# Fitting a nanobody to a charged helical surface on a RidA protein

A surface rich in charged side chains poses a chemical problem. Its groups are already well solvated, so a binder that displaces their water must offer something in return. Our target, a RidA family protein from Chloroflexota, presents such a site: helices and loops carrying several carboxylates, an arginine and a few hydrophobic side chains.

Target sequence: MAKEVVAGNPGAPFAKAIKINGLMFTSGNCAAGDGIQAQTRQVLSNLEEILQAEGSSLKDVVKATVYLTNMADFSAMNETYVEIFGDDRPARTTVGVKELARDDFLIEIDLVVAL

Starting nanobody: QVQLQESGGGLVQAGGSLRLSCAASGSIFSNHFIGWYRQAPGKQREFVAISMLRGGNYAGSVKGRFTISRDNAKNTVYLQMNSLEPEDTAVYYCNVVKDGDLYWGQGTQVTVSA

Structure prediction before any mutation:
Amino acid sequence: MAKEVVAGNPGAPFAKAIKINGLMFTSGNCAAGDGIQAQTRQVLSNLEEILQAEGSSLKDVVKATVYLTNMADFSAMNETYVEIFGDDRPARTTVGVKELARDDFLIEIDLVVAL
Amino acid sequence: QVQLQESGGGLVQAGGSLRLSCAASGSIFSNHFIGWYRQAPGKQREFVAISMLRGGNYAGSVKGRFTISRDNAKNTVYLQMNSLEPEDTAVYYCNVVKDGDLYWGQGTQVTVSA
């Protein structure tokens, strides 16, 4: 089974996503924003745009991995997350991490998607 | 700057219908989530529905009665509200996050009489 690369931005050291065997694996996504709920919505909007370009949507997600820089944000993140995923909730891992690639990022999410 | 304007509120009898609109300045809706929230007097603002890039999700209290849709060419999101109940009485607001900033409309009053 050959992997298919969804190319990242020019010069980026990673793909936007990889497709193989009926699955798509996205890179982690972060976004600037004022507070955890704004960042969560922006990250998931950016991810849905990537999925939609590949003929999929957030309804096809089977696994989400959520990285938070501060676990005190867990409840507020969940509120926004549940508004967006509704009843079609993927499997999920959520962990606290020391830091993300920029100090203003509060959340990073990557997804595994059934194609 | 993003400006949002709700319209379509009003007074309606229980069991009736209303269609709310949320219009935005600029070309923001084609790749942004648009949320609807409501606030009754003396209560906290609560989630109603969200329009994602495809489809949307709803609060449990409105599922099956409310339908969200969007017209990207008009930069507008609609909330069709059917089978209205007095408990739906509230000011309805839409919002969007763009470039990390949260923008709210000014709200439109919906009043459902028994």

All structures and effects on binding described here come from computation, not experiment. Residues are numbered sequentially along each chain, without an antibody numbering scheme.

At the start, the binder's CDR1 lies against the target helix bearing Arg41, Ser45 and Glu48. CDR2 spans from Glu48 to Ile84, and CDR3 reaches Asp34, Ala38 and Arg41. Framework residues meet the target's Arg41, Glu83 and Asp87. Each mutant is built on the best design so far and compared with it.

## Gly35 to Ala and Leu53 to Pro

With these substitutions, the mutant is predicted to rank alongside the starting design. In CDR1, Ala35 only grazes the target's Arg41, as glycine does. In CDR2, Pro53 keeps leucine's packing on the target's Glu48 and trades Glu49 for Gln52. One nonpolar contact seems to replace another, and neither substitution is kept.

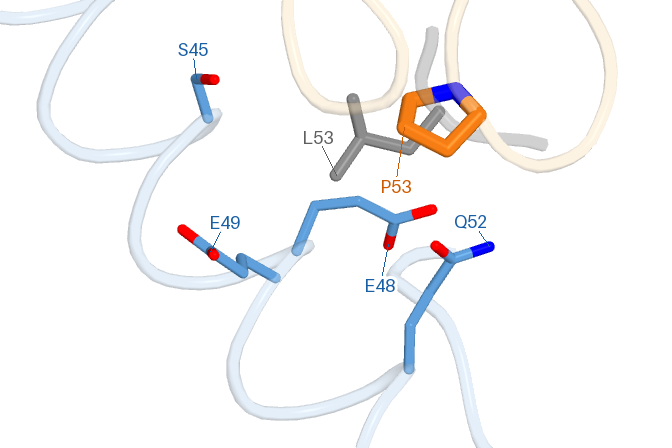
Leu53 to Pro near the target's Glu48, Glu49 and Gln52, with the old side chain gray, the new one orange and target residues blue. Throughout, dashed lines are the polar contacts of just the one model drawn; some don't hold up in repeat predictions, and the text doesn't count them.

## His32 to Ser and Asn57 to Trp

By the model's reckoning, this mutant is a far weaker binder, with no reliable bound structure. His32 in CDR1 only brushes the target's Ser45, whereas Asn57 in CDR2 hydrogen-bonds to the backbone of the target's Ile84. A bulky indole may be unable to reproduce that bond, though either substitution could be responsible.

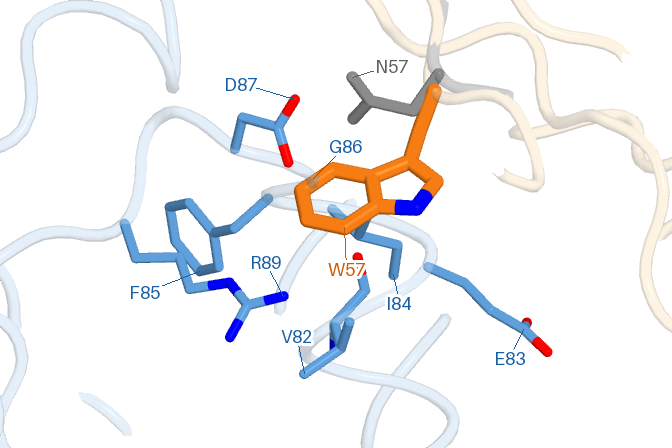
Asn57 to Trp, overlaid on the earlier pose, near the target's Glu83, Ile84 and Gly86.

## Asn31 to Gly and Asn57 to Gln

This pair probably leaves the binder holding the target much less tightly, and the model finds no convincing pose. Asn31 in CDR1 packs on the target's Glu49 and bonds through its backbone to Ser45. Glycine removes that packing and may loosen the loop, while glutamine's extra carbon may misplace the amide at 57. The two effects cannot be separated.

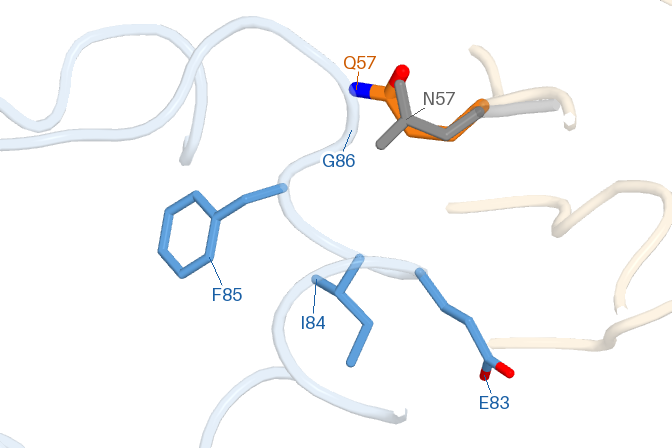
Asn57 to Gln beside the target's Glu83, Ile84, Phe85 and Gly86.

## Phe33 to Tyr

The Tyr33 mutant is predicted to bind better and becomes the best design so far. Phe33 in CDR1 packs on the target's Arg41, Leu44, Ser45, Glu48 and Ile84. Tyrosine keeps most of this packing and adds hydrogen bonds to Glu48 and the backbone of Leu44. The hydroxyl likely helps by satisfying polar groups at the ring's edge.

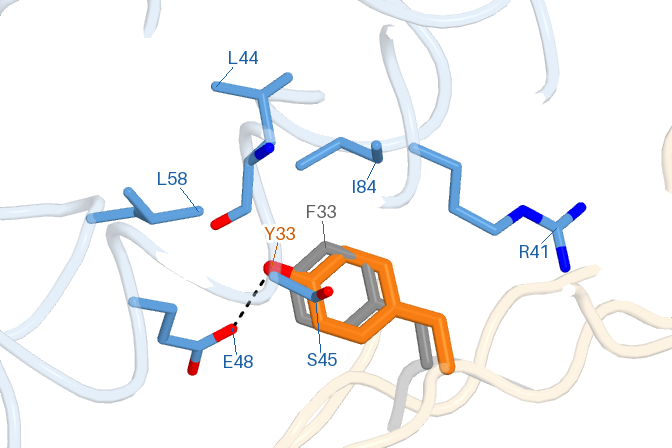
Phe33 to Tyr among the target's Arg41, Leu44, Ser45, Glu48 and Ile84.

## Tyr33 to Leu

With Tyr33 changed to Leu, the binder's predicted rank falls far below the best design so far. Leucine packs only on the target's Ser45 and Ile84, with a backbone bond to Arg41. Both hydroxyl bonds disappear, and new CDR3 contacts with the target's Gln42 do not compensate. Hydrophobicity alone appears insufficient here.

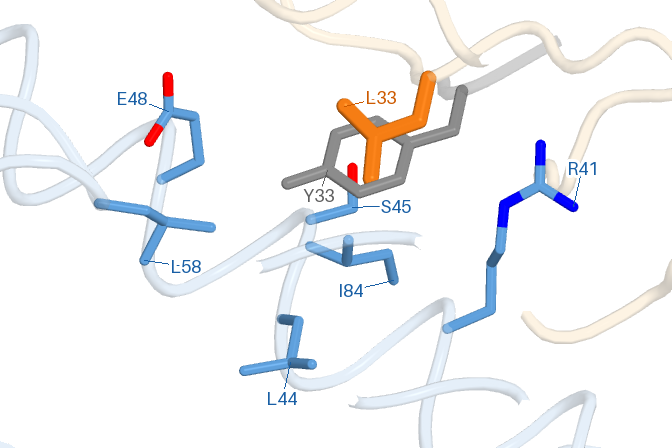
Tyr33 to Leu near the target's Arg41, Ser45, Glu48 and Ile84.

## Tyr33 to Lys, Gly35 to Met, Met52 to Phe and Asp101 to Tyr

The model rates this mutant a much weaker binder and cannot place it with confidence. Lysine removes the ring at 33 and brings positive charge near the target's Arg41. The other substitutions add bulk near the target's Arg41, Ile84 and Asp34, respectively. Losing tyrosine is a plausible cause, but is not isolated.

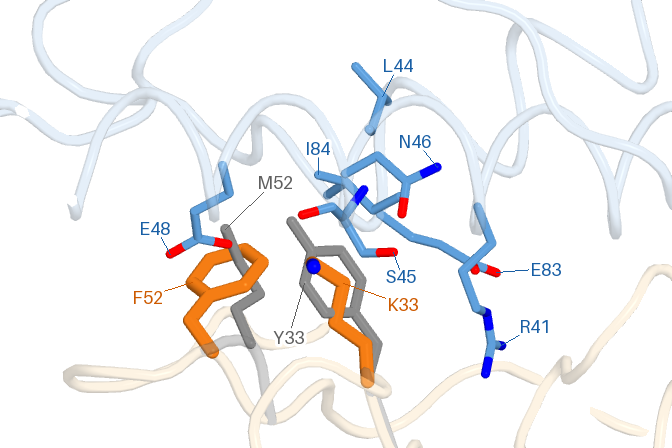
Tyr33 to Lys and Met52 to Phe, overlaid on the earlier pose, near the target's Arg41, Glu48 and Ile84.

## Met52 to Leu

Changing Met52 to Leu is expected to tighten binding, and it is carried forward. In CDR2, methionine packs on the target's Glu48, Leu58 and Ile84. Leucine keeps only Ile84, while the binder's Tyr33 gains packing on Leu44. A shorter, less flexible side chain may let the ring settle, although the contacts do not fully explain the gain.

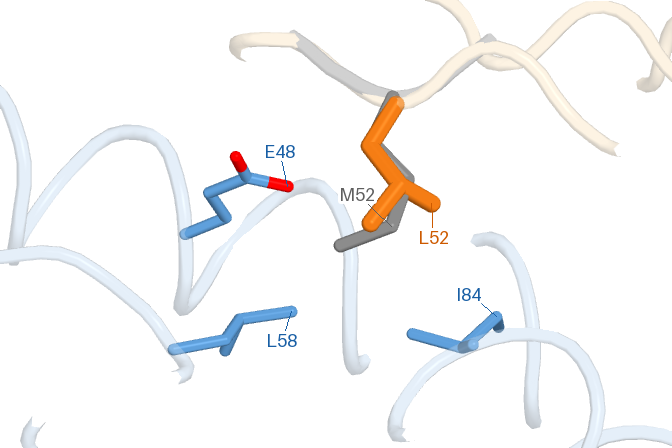
Met52 to Leu beside the target's Glu48, Leu58 and Ile84.

## Gly35 to Lys, Leu53 to Ala, Arg54 to Ser and Asn57 to Asp

This mutant is predicted to bind far worse, and no dependable pose emerges. Lys35 puts a positive charge near the target's Arg41, while Ala53 and Ser54 trim CDR2 beside Glu48. Asn57 now bonds to the backbone of both Glu83 and Ile84 on the target. Aspartate cannot donate such bonds and may repel Glu83, but any of the four substitutions could contribute.

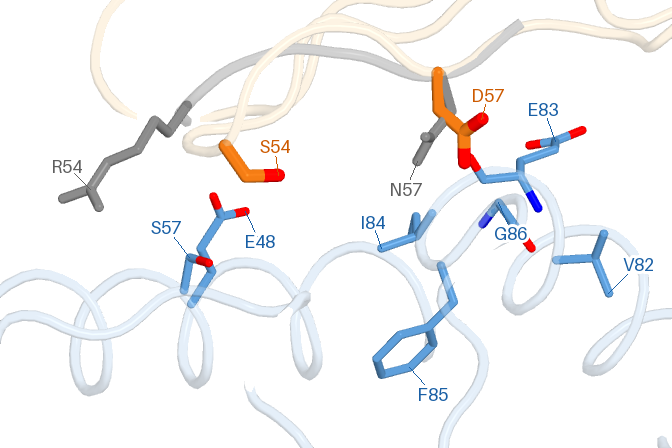
Asn57 to Asp and Arg54 to Ser, overlaid on the earlier pose, near the target's Glu48, Glu83 and Ile84.

## Val97 to Thr

With Val97 changed to Thr, the binder likely ranks below the best design so far in predicted affinity. Valine in CDR3 packs on the target's Ala38 and Arg41, whereas threonine keeps only Arg41. In this setting, a methyl group seems to be exchanged for a hydroxyl that finds no partner on the target.

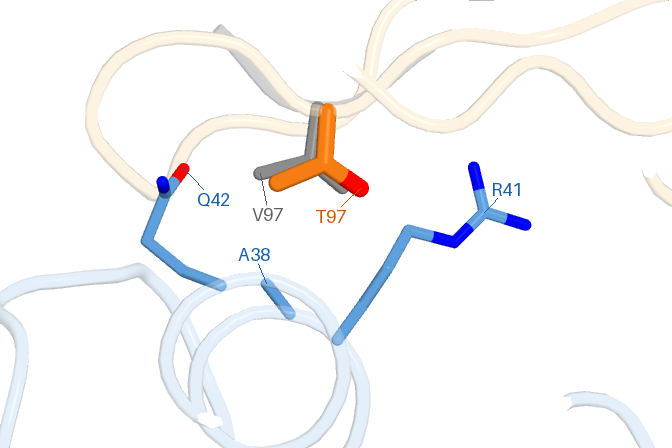
Val97 to Thr near the target's Ala38, Arg41 and Gln42.

## Leu53 to Ser

By the model's reckoning, the Ser53 mutant is a weaker binder. Serine hydrogen-bonds to the target's Glu48 but gives up leucine's packing on Glu48 and Glu49. The binder's Tyr33 also loses its hold on Leu44, and Arg54 its backbone bond to Glu48. Glutamates have methylene groups as well as charges, and covering these may matter more than one new bond.

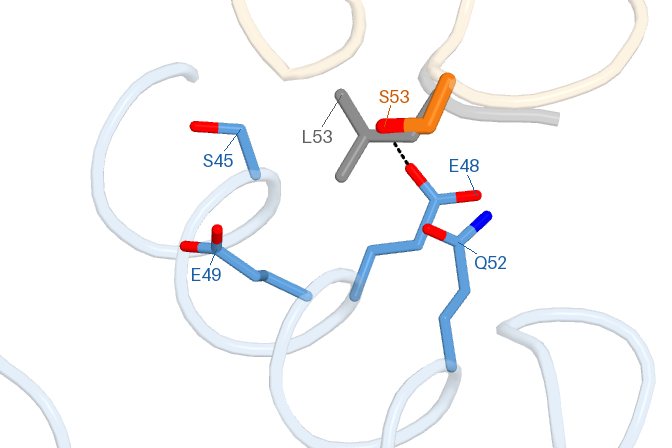
Leu53 to Ser facing the target's Glu48 and Glu49.

## Leu53 to Phe

Changing Leu53 to Phe leaves predicted binding about as tight, so leucine stays. The ring covers the target's Glu48 and Glu49 and extends to Ser45. The binder's Asn31 gains a hydrogen bond to Glu49, but Arg54 loses its bond to Glu48. Together with the proline mutant, this suggests that several nonpolar shapes fit here.

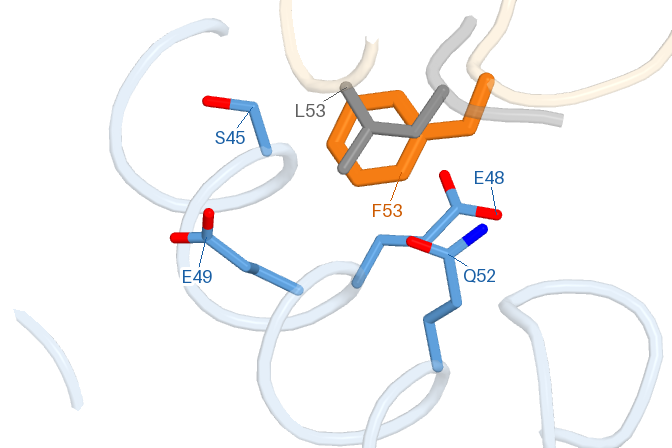
Leu53 to Phe facing the target's Ser45, Glu48 and Glu49.

## Asn31 to Lys and Arg54 to Gly

This mutant is predicted to bind better and becomes the best design so far. Asn31 by now only skims the target's Ser45 and Glu49, whereas Lys31 packs on Glu49 and forms a salt bridge with it. Gly54 preserves the bond to the target's Glu48, which needs only backbone, and the binder's Leu53 gains a backbone bond to Gln52. Charge pairing, loop flexibility or both may contribute.

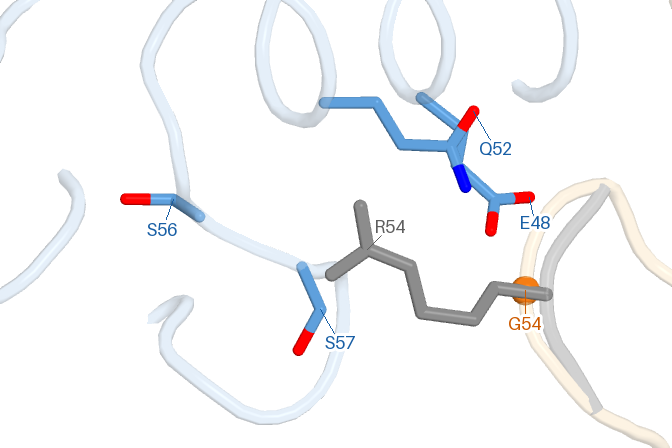
Arg54 to Gly near the target's Glu48 and Gln52.

## Ile34 to Met, Leu53 to Ile, Val97 to Thr and Asp101 to His

With these four substitutions, the binder is predicted to rank above the best design so far, and all are kept. Position 34 makes no steady target contact before or after. Ile53 extends its packing to the target's Gln52. Thr97 loses Ala38 again, but this time hydrogen-bonds to Arg41. His101 packs on and bonds to the target's Asp34, which the like-charged Asp101 does not engage.

Meanwhile, the binder's Lys31 trades its salt bridge for a backbone bond to Ser45. No single substitution can take the credit. Thr97, unfavorable alone, may be helped by its new setting or simply carried by the others.

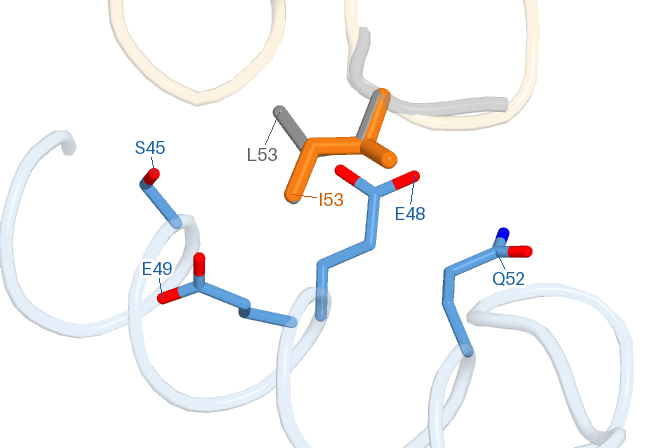
Leu53 to Ile beside the target's Glu48, Glu49 and Gln52.

## Lys31 to His, Asn95 to Ile, His101 to Phe and Leu102 to Pro

The model judges this mutant a far weaker binder and gives no trustworthy complex. Ile95 and Phe101 lack the polar groups that bond to the target's Arg41 and Asp34. Pro102 may distort CDR3, where leucine only brushes the target, and His31 alters a residue that bonds to Ser45 through its backbone. The lost polar partners are plausible causes, but unproven.

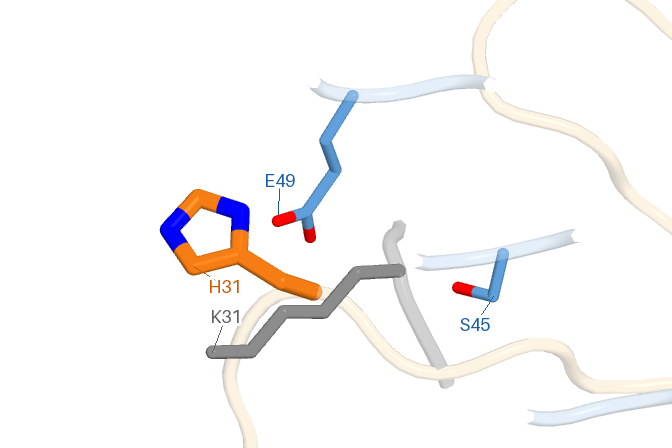
Lys31 to His near the target's Ser45 and Glu49.

## His101 to Arg

Changing His101 to Arg is expected to leave binding about as tight, and histidine stays. A salt bridge to the target's Asp34 replaces histidine's hydrogen bond and packing. The charge pair may gain little because it competes with water and restrains a long side chain.

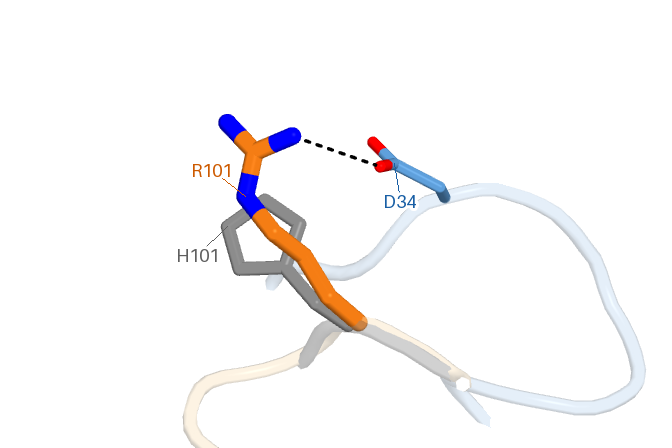
His101 to Arg beside the target's Asp34.

## Gly35 to Arg

The Arg35 mutant is predicted to bind worse. Unlike glycine, arginine forms a salt bridge with the target's Glu83, but it also presses against the like-charged Arg41. The binder's Tyr33 and Tyr37 both lose hydrogen bonds to Arg41. Repulsion and crowding probably outweigh the new pair.

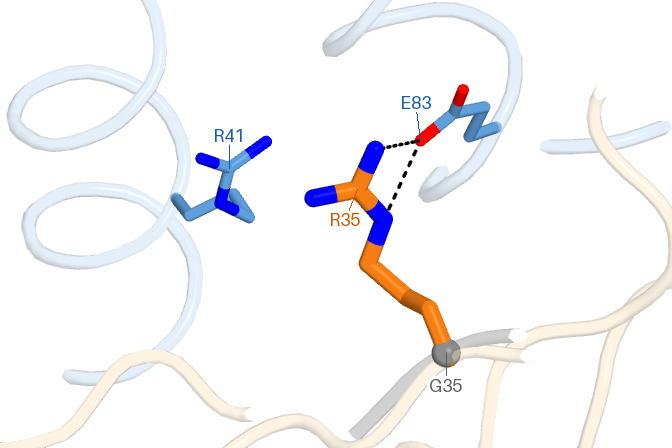
Gly35 to Arg near the target's Arg41 and Glu83.

## Tyr33 to Phe and Ile50 to Val

With this pair, the modelled binder ranks far below the best design so far. Val50 in CDR2 packs on the target's Ile84, which isoleucine only grazes. Phe33 retains tyrosine's packing but loses its hydrogen bonds to Arg41, Leu44, Ser45 and Glu48. The binder's Asn95 and Thr97 also release Arg41. The earlier gain from tyrosine implicates the missing hydroxyl, though Val50 may contribute.

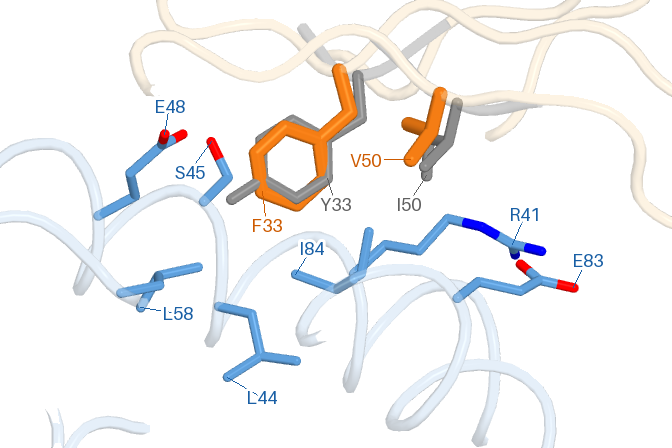
Tyr33 to Phe and Ile50 to Val near the target's Arg41, Leu44, Glu48 and Ile84.

## Lys31 to His, Tyr33 to Ser, Asn95 to Glu and Asp99 to Leu

By the model's reckoning, this mutant binds much more weakly, with no credible pose. Serine keeps a hydroxyl at 33 but lacks the ring's reach and packing. Glu95 could in principle pair with the target's Arg41, while His31 and Leu99 change residues beside Ser45 and Gln42. Losing the ring is a reasonable suspect, but the result cannot be assigned to one substitution.

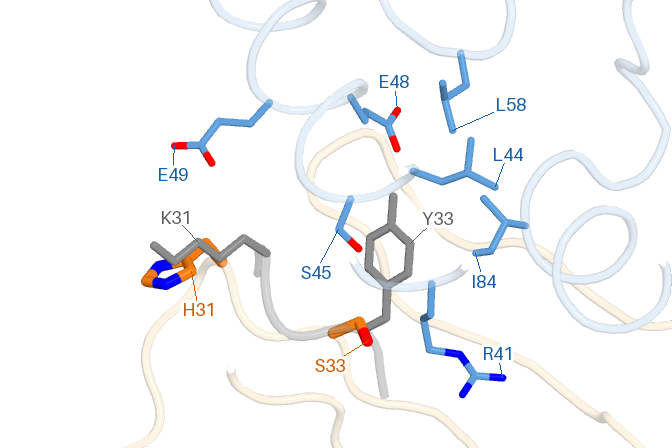
Tyr33 to Ser and Lys31 to His near the target's Arg41, Ser45, Glu48 and Glu49.

## The resulting design

The best design overall carries Lys31, Tyr33, Met34, Leu52, Ile53, Gly54, Thr97 and His101. It is predicted to bind far better than the starting nanobody, with a confidently modelled interface.

Final sequence: QVQLQESGGGLVQAGGSLRLSCAASGSIFSKHYMGWYRQAPGKQREFVAISLIGGGNYAGSVKGRFTISRDNAKNTVYLQMNSLEPEDTAVYYCNVTKDGHLYWGQGTQVTVSA

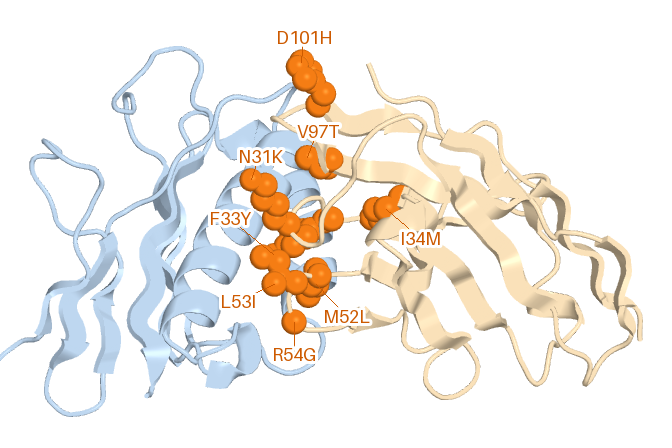
The whole final complex, with the target pale blue, the binder pale orange and side chains that differ from the start as orange spheres.

## What this target asks of a binder

The predictions favor tyrosine at binder position 33, its ring packed among the target's Arg41, Leu44, Ser45 and Ile84 and its hydroxyl within reach of Glu48. They favor leucine at 52 against Ile84, and a nonpolar residue at 53 over Glu48 and Glu49. Position 54 bonds through its backbone and can be glycine. Lys31 accompanies a gain, but its salt bridge does not persist.

Around this core, the favored design supplies polar partners: Tyr37, Asn95 and Thr97 for the target's Arg41, and histidine at 101 for Asp34, with arginine serving about equally. Framework Tyr37 and Phe47 cover the target's Glu83, and Lys63 pairs with Asp87. Asn57 and Asn95 seem worth preserving, although they are only ever replaced alongside other residues.

The predictions disfavor losing the ring or hydroxyl at 33, shrinking 53 to serine, and placing a large positive side chain at 35 beside the target's Arg41. On this surface, a new hydrogen bond or salt bridge appears most useful when the surrounding packing and bonds survive.